Recognition of a PqqD family protein by a nanobody

The site on this PqqD family protein from Entotheonella posed a mixed chemical problem. A strand offered backbone groups for hydrogen bonding, while the adjoining helices presented nonpolar side chains among aspartates and a histidine. A partner had to cover the nonpolar surface without leaving buried polar groups unsatisfied.

Target sequence: MQTSLPRQVIPKTDVLFQPLNGESILLNLYTEQYYSLDDVGTRMWELFKAHGHVDTVIQHLLAVYNVEEGHLRRDLAVLIDHLVAAKLVTTEV

Starting nanobody sequence: QVQLQESGGGSVQAGGSLTLSCAASGYTFSEYNMGWFRQAPGKENEGVAAIADNSFFRTYADSVKGRFTISRDNAKDTVYLRMNSLKPEDTAIYYCASWRGYVTLDPEDPYWGQGTQVTVSS

Folding the sequences together gives this model.
Amino acid sequence: MQTSLPRQVIPKTDVLFQPLNGESILLNLYTEQYYSLDDVGTRMWELFKAHGHVDTVIQHLLAVYNVEEGHLRRDLAVLIDHLVAAKLVTTEV
Amino acid sequence: QVQLQESGGGSVQAGGSLTLSCAASGYTFSEYNMGWFRQAPGKENEGVAAIADNSFFRTYADSVKGRFTISRDNAKDTVYLRMNSLKPEDTAIYYCASWRGYVTLDPEDPYWGQGTQVTVSS
């Protein structure tokens, strides 16, 4: 598990994203693997696509959710690790 | 010591629904991915669904997507599999599994539960 956050998270262009009732489905076109994100994960994905910079994403999430920042950072780090491993995003430090 | 205990199996007619539960103990549940696997008579064990340690990220076998939903409650150390629109080919022993690393339907050296029977009759 990654203990620090990258500066940027960049969704790959060969990933199909389909929102569905507040959740979403992701298809990696190279691996042909399907994944889904729950409502919170979907919001995180949409913010990565809109902004890319993790600090900006954190600011948006803290403005909406009543959550401790350290907890949010840990949840983001875990999600980013899974997204990288699934080849759905790339990161820049 | 790690213990995984499945429950919620049983018999149901085609088109019906069941929800499986798996209670975990003996380790830090919130640091592990969880998954459901099944073995039908005469067939190989196959991955059904998996969910990330923090719940946000999931994957499903093609044969069950849109019908099955995996979820977890880290406060109760429990993972669930809600199975809708059940078909006779879903008949199998279902196993809960737990592992560190990444969400996959083919984990390396997972911890296994004892299994629970699901039977779907036409």

All structures and binding outcomes described here were computed, and none was measured. Numbering is sequential along each chain and follows no antibody scheme.

In the starting model, the binder's CDR2 loop made most of the contacts. Its F56 lay against target V40, M44 and L79, its F57 against target Y35, L37 and H82, and its R58 paired backbones with target S36. A script chose substitutions in the binder, and each variant was built on and compared with the best design so far, called the reference.

1. Y to H at position 102 appeared to have essentially no effect on predicted binding. In CDR3, the tyrosine had rested against target D81, H82 and A85, whereas the smaller histidine reached only A85. The lost contacts evidently contributed little, and the reference kept its tyrosine.

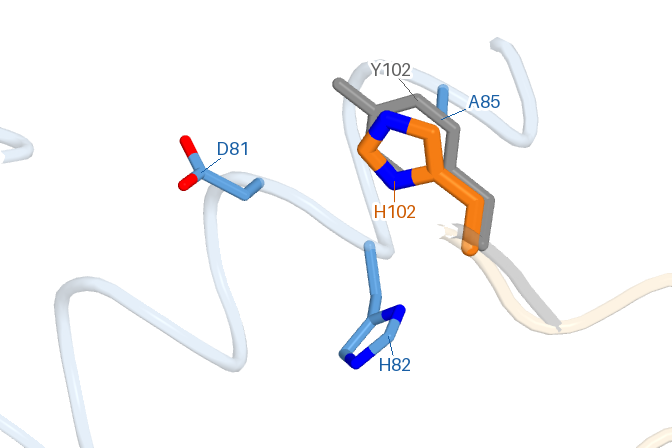
Y to H at position 102, with the old side chain gray, the new one orange, and target D81, H82 and A85 blue. Throughout, dashed lines are the polar contacts of just the one model drawn; a bond that most other predictions lack is treated as absent in the text.

2. With G to Q at position 101, predicted affinity decreased relative to the reference. The glycine had only grazed target H82, and glutamine found no lasting partner. Contacts did not explain the loss, although the loop may have needed the backbone freedom of glycine, which was retained.

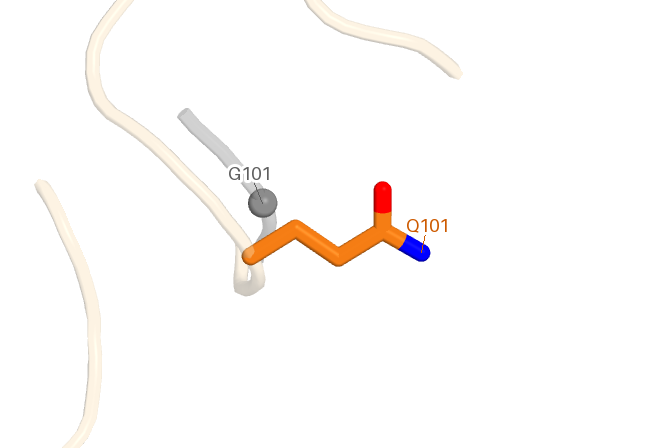
G to Q at position 101, with no target residue near enough to be drawn.

3. In the computational screen, Y to Q at position 102 was predicted to leave binding about the same. Like histidine, glutamine kept target A85 and gave up D81 and H82, suggesting that an aromatic ring was dispensable here. The reference stood.

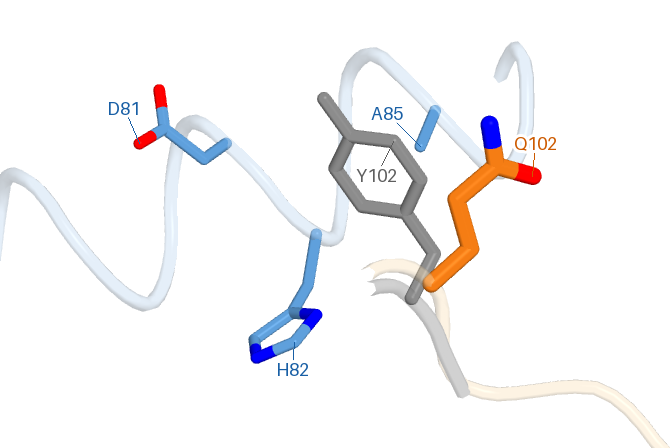
Y to Q at position 102, beside target D81, H82 and A85.

4. N to Y at position 33 with F to Y at position 56 strongly disfavored predicted binding and was discarded. No reliable complex could be modelled. Binder N33, in CDR1, had merely brushed target H82, while F56 had lain against V40, M44 and L79. Burying a hydroxyl there may have been costly, but neither substitution was tested alone.

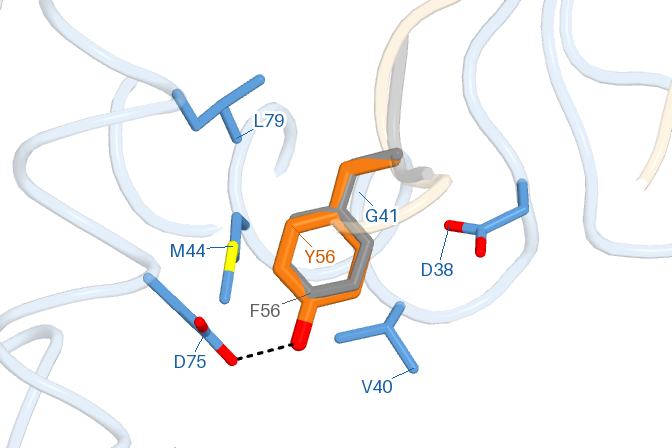
F to Y at position 56, among target D38, V40, M44 and L79.

5. D to F at position 53 with F to R at position 56 appeared to impair predicted binding severely, and the reference stood. The binder's placement became uncertain. Phenylalanine could not reproduce the aspartate's hydrogen bond to target H82, and arginine brought charge to a largely nonpolar patch; either could have been responsible.

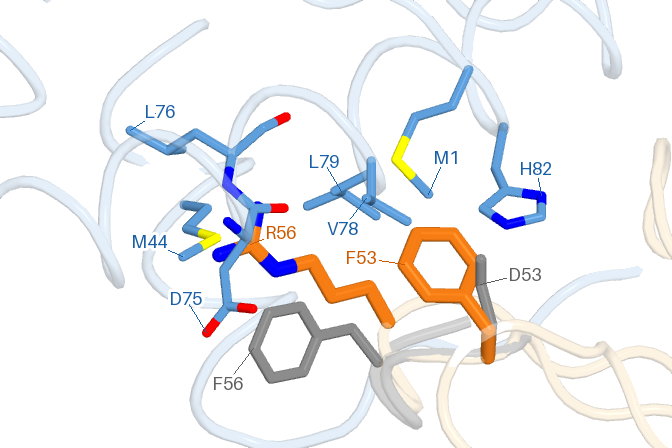
F to R at position 56 and D to F at position 53, laid onto the reference pose near target M44, D75, L79 and H82.

6. With F to Y at position 57 and Y to D at position 102, predicted affinity fell far below that of the reference, which was kept. No dependable binding geometry emerged. The added hydroxyl may have been ill suited to target L37, L83 and L88, and the new aspartate may have been repelled by target D81.

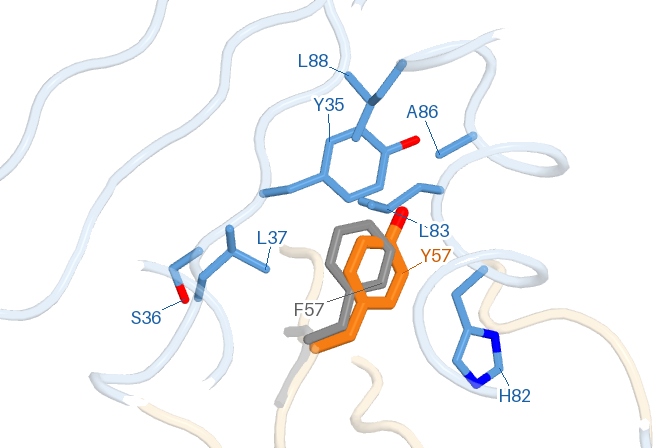
F to Y at position 57, among target Y35, L37, H82, L83 and L88.

7. N to H at position 33 with F to V at position 57 was predicted to weaken binding greatly and was dropped. The model gave no trustworthy arrangement. Valine was perhaps too short to fill the space between target Y35, L37 and H82, though the histidine, also near H82, could have contributed.

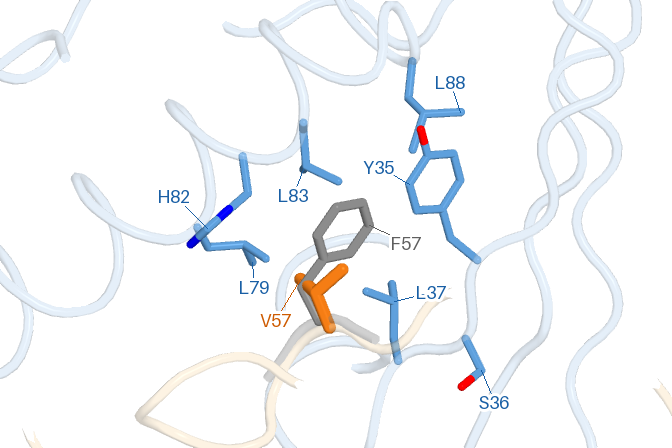
F to V at position 57, among target Y35, L37, L79 and H82.

8. T to K at position 59 favored predicted binding, and this variant became the reference. Lysine preserved the threonine's hydrogen bond to the backbone of target Y34 and its packing against Y35, and added a hydrogen bond to Q33. The longer reach of its amine along the target strand plausibly explained the gain.

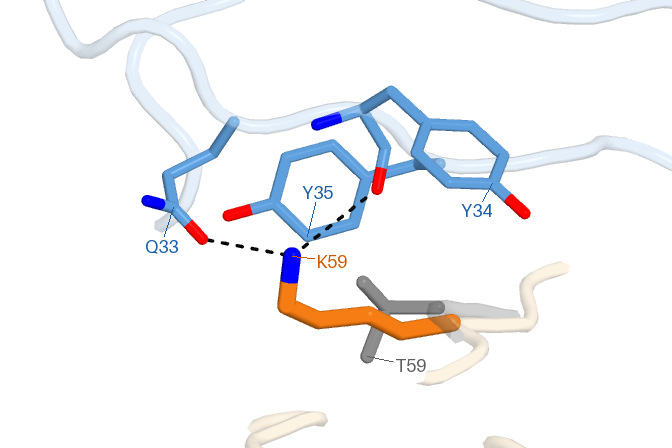
T to K at position 59, beside target Q33, Y34 and Y35.

9. F to A at position 56 with K to T at position 59 appeared to impair predicted binding and was not adopted. Alanine retained the backbone hydrogen bond with target D38 but none of the ring's packing. Threonine forfeited the bond to target Q33, and binder R58 lost contacts along target S36 to D38. Since the reversion undid an earlier gain, the alanine's share was uncertain.

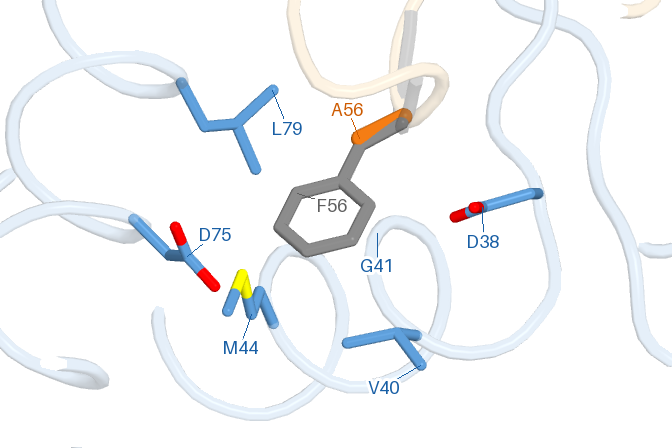
F to A at position 56, among target D38, V40, M44 and L79.

10. With A to S at position 52 and F to Y at position 57, predicted affinity dropped sharply, and the reference stood. The complex could not be modelled with confidence. Each substitution added a hydroxyl to a nonpolar side chain that had touched target H82, where there may have been neither room nor a bonding partner for it.

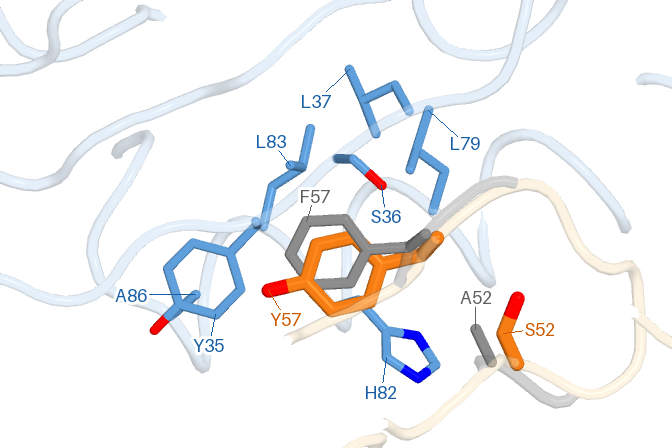
F to Y at position 57 and A to S at position 52, near target Y35, L37 and H82.

11. F to L at position 56 with F to I at position 57 was predicted to strengthen binding, and both entered the reference. Leucine kept the backbone bond with target D38 and still met V40, M44 and L79. Isoleucine held target Y35, L37 and H82, exchanging L83, A86 and L88 for L79. Binder R58 lost some contacts, but binder V103 now lay against target Y35 and H82 and formed a backbone hydrogen bond to H82. Together, the smaller side chains may have let CDR3 settle closer.

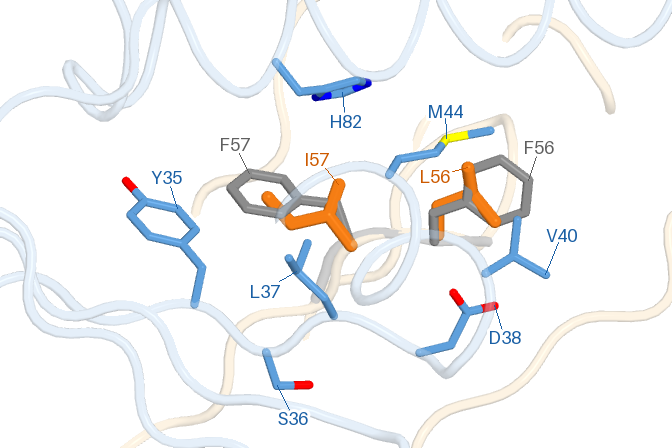
F to L at position 56 and F to I at position 57, near target Y35, L37, V40, M44 and H82.

12. L to V at position 56 with Y to K at position 102 strongly disfavored predicted binding and was rejected. No convincing complex remained. Valine, shorter and branched next to the backbone, may have fallen short of target M44 and L79. Position 102 had tolerated histidine and glutamine, but lysine's charge could also have mattered.

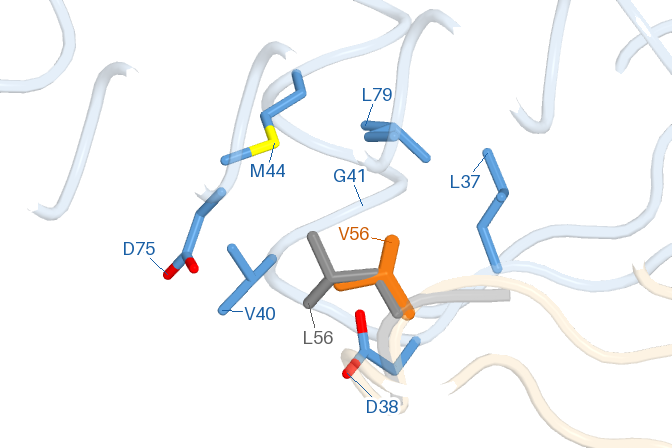
L to V at position 56, among target D38, V40, M44 and L79.

13. N to Y at position 54 with R to F at position 100 appeared to impair predicted binding greatly, and neither was kept. The binding mode was unresolved. The asparagine had bonded to the backbone of target D75 and touched V78, a fit that bulky tyrosine probably could not match. Binder R100 had no persistent target contact, but might have supported its own loop.

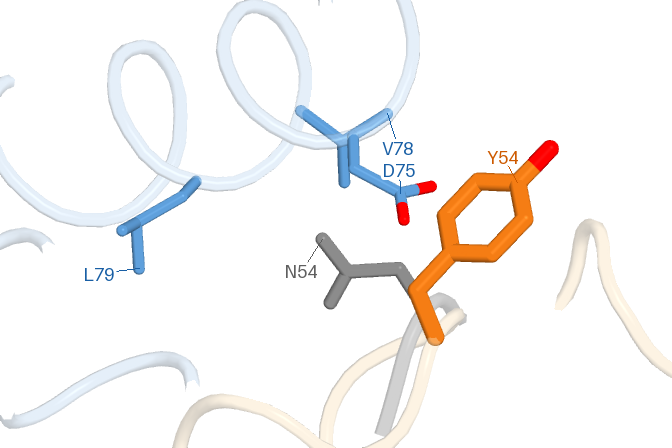
N to Y at position 54, beside target D75, V78 and L79.

14. With R to F at position 100 and V to T at position 103, predicted affinity decreased steeply, and the reference stood. The binder could not be placed reliably. Threonine resembles valine in shape, but its hydroxyl may have suited the rings of target Y35 and H82 poorly. The phenylalanine, shared with the preceding variant, was also suspect.

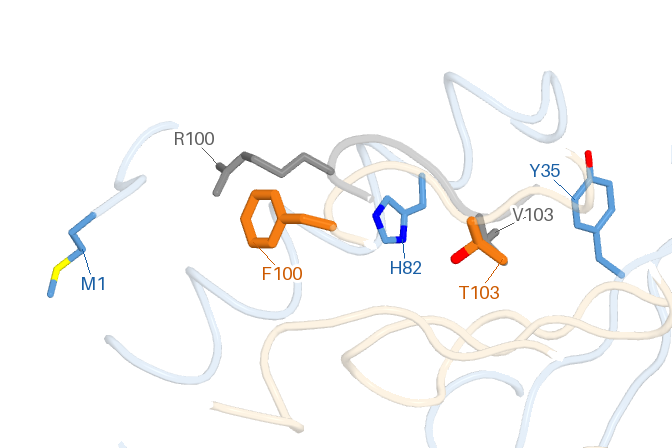
V to T at position 103 and R to F at position 100, with target M1, Y35 and H82.

15. I to N at position 57 with V to L at position 103 was predicted to weaken binding severely and was set aside. No credible docking arrangement resulted. Asparagine put a polar amide where isoleucine had met target L37 and L79, and leucine may have crowded target Y35 and H82.

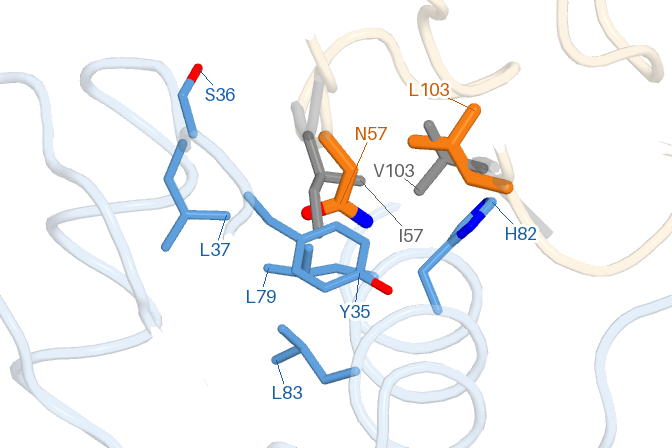
I to N at position 57 and V to L at position 103, laid onto the reference pose near target Y35, L37, L79 and H82.

16. K to T at position 59 with W to Y at position 99 had a roughly neutral influence on predicted binding, so the reference was unchanged. The hydrogen bond to target Q33 disappeared, as did the packing of binder V103 on target Y35, and neither aromatic residue at position 99 engaged the target steadily. The contacts did not explain this tolerance; the lysine's benefit may have depended on context or been replaced indirectly by the tyrosine.

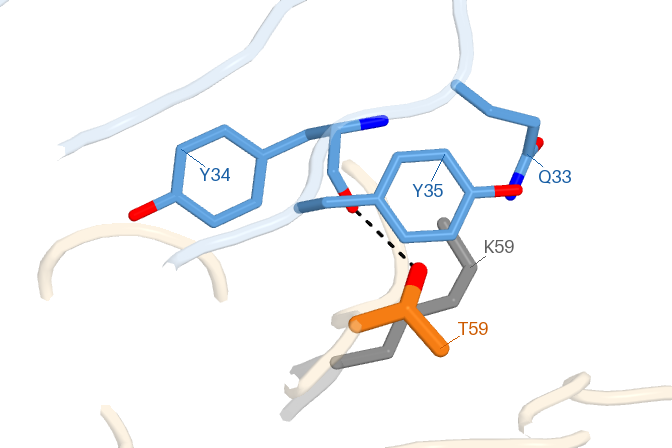
K to T at position 59, beside target Q33, Y34 and Y35.

17. A to S at position 52 with K to H at position 59 appeared to impair predicted binding greatly and was discarded. Histidine still reached target Q33 and Y35 but lost the bond to the Y34 backbone, and serine scarcely met target H82. Binder D53 and N54 lost their hydrogen bonds to target H82 and D75, and binder I57 parted from target L79, suggesting that CDR2 had shifted.

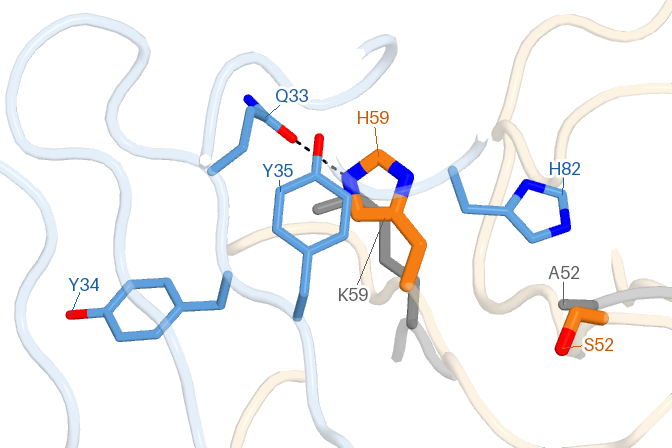
K to H at position 59 and A to S at position 52, near target Q33, Y34, Y35 and H82.

18. With D to S at position 53 and L to M at position 56, predicted affinity increased, and the variant became the reference. Serine gave up the hydrogen bond to target H82 and only skimmed V78. Methionine preserved the leucine's contacts and added packing against target D38 and D75. Its flexible chain may have fitted better, or removing a charge near the target's aspartates may have helped; the two effects were not separated.

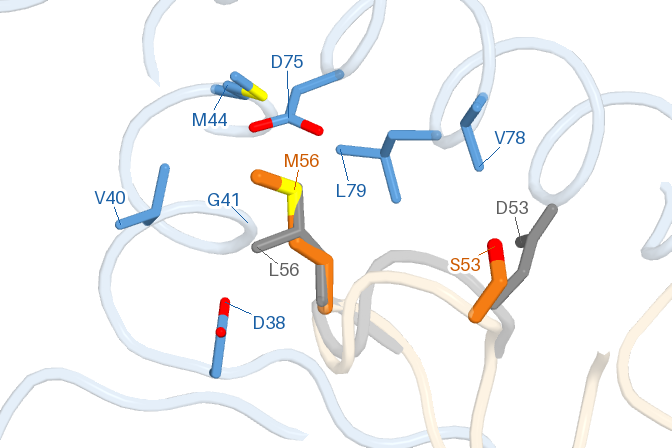
L to M at position 56 and D to S at position 53, near target D38, V40, M44, D75, V78 and L79.

This last variant was the best overall, with a confidently modelled interface and far better predicted binding than the start. It carried D to S at position 53, F to M at position 56, F to I at position 57 and T to K at position 59.

Final nanobody sequence: QVQLQESGGGSVQAGGSLTLSCAASGYTFSEYNMGWFRQAPGKENEGVAAIASNSMIRKYADSVKGRFTISRDNAKDTVYLRMNSLKPEDTAIYYCASWRGYVTLDPEDPYWGQGTQVTVSS

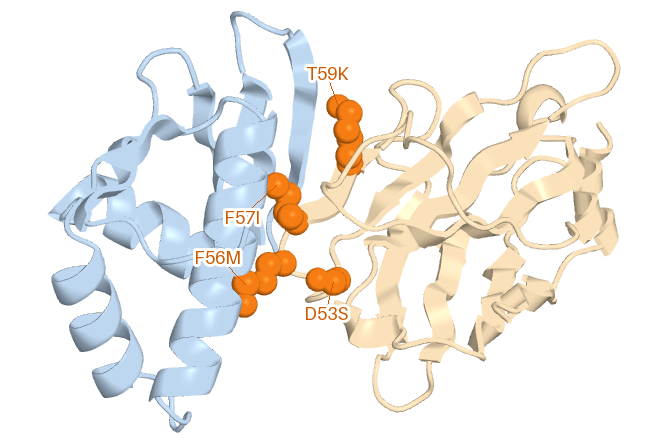
The final complex, with the target pale blue, the binder pale orange and the side chains that differ from the start as orange spheres.

The predictions favored a nonpolar center at binder positions 56 and 57, held in register by backbone hydrogen bonds from binder positions 56 and 58 to target D38 and S36. The best combination placed methionine against target V40, M44 and L79, and isoleucine between target Y35, L37, L79 and H82. Aromatic rings were unnecessary there, but every variant with a still smaller, polar or charged residue at either position fared worse, always alongside a second substitution.

Around this center, the predictions favored lysine at binder position 59, bonded to target Q33 and the Y34 backbone, although threonine sufficed in one setting. They also favored keeping the binder's small nonpolar A52 and V103 against target H82, its compact N54 beside target V78, and its glycine at position 101. Position 102 accepted histidine or glutamine. Charge at position 102, a hydroxyl at position 52 and a ring at position 33 or 100 appeared only in paired variants with much weaker predicted binding, and on that limited evidence were best avoided.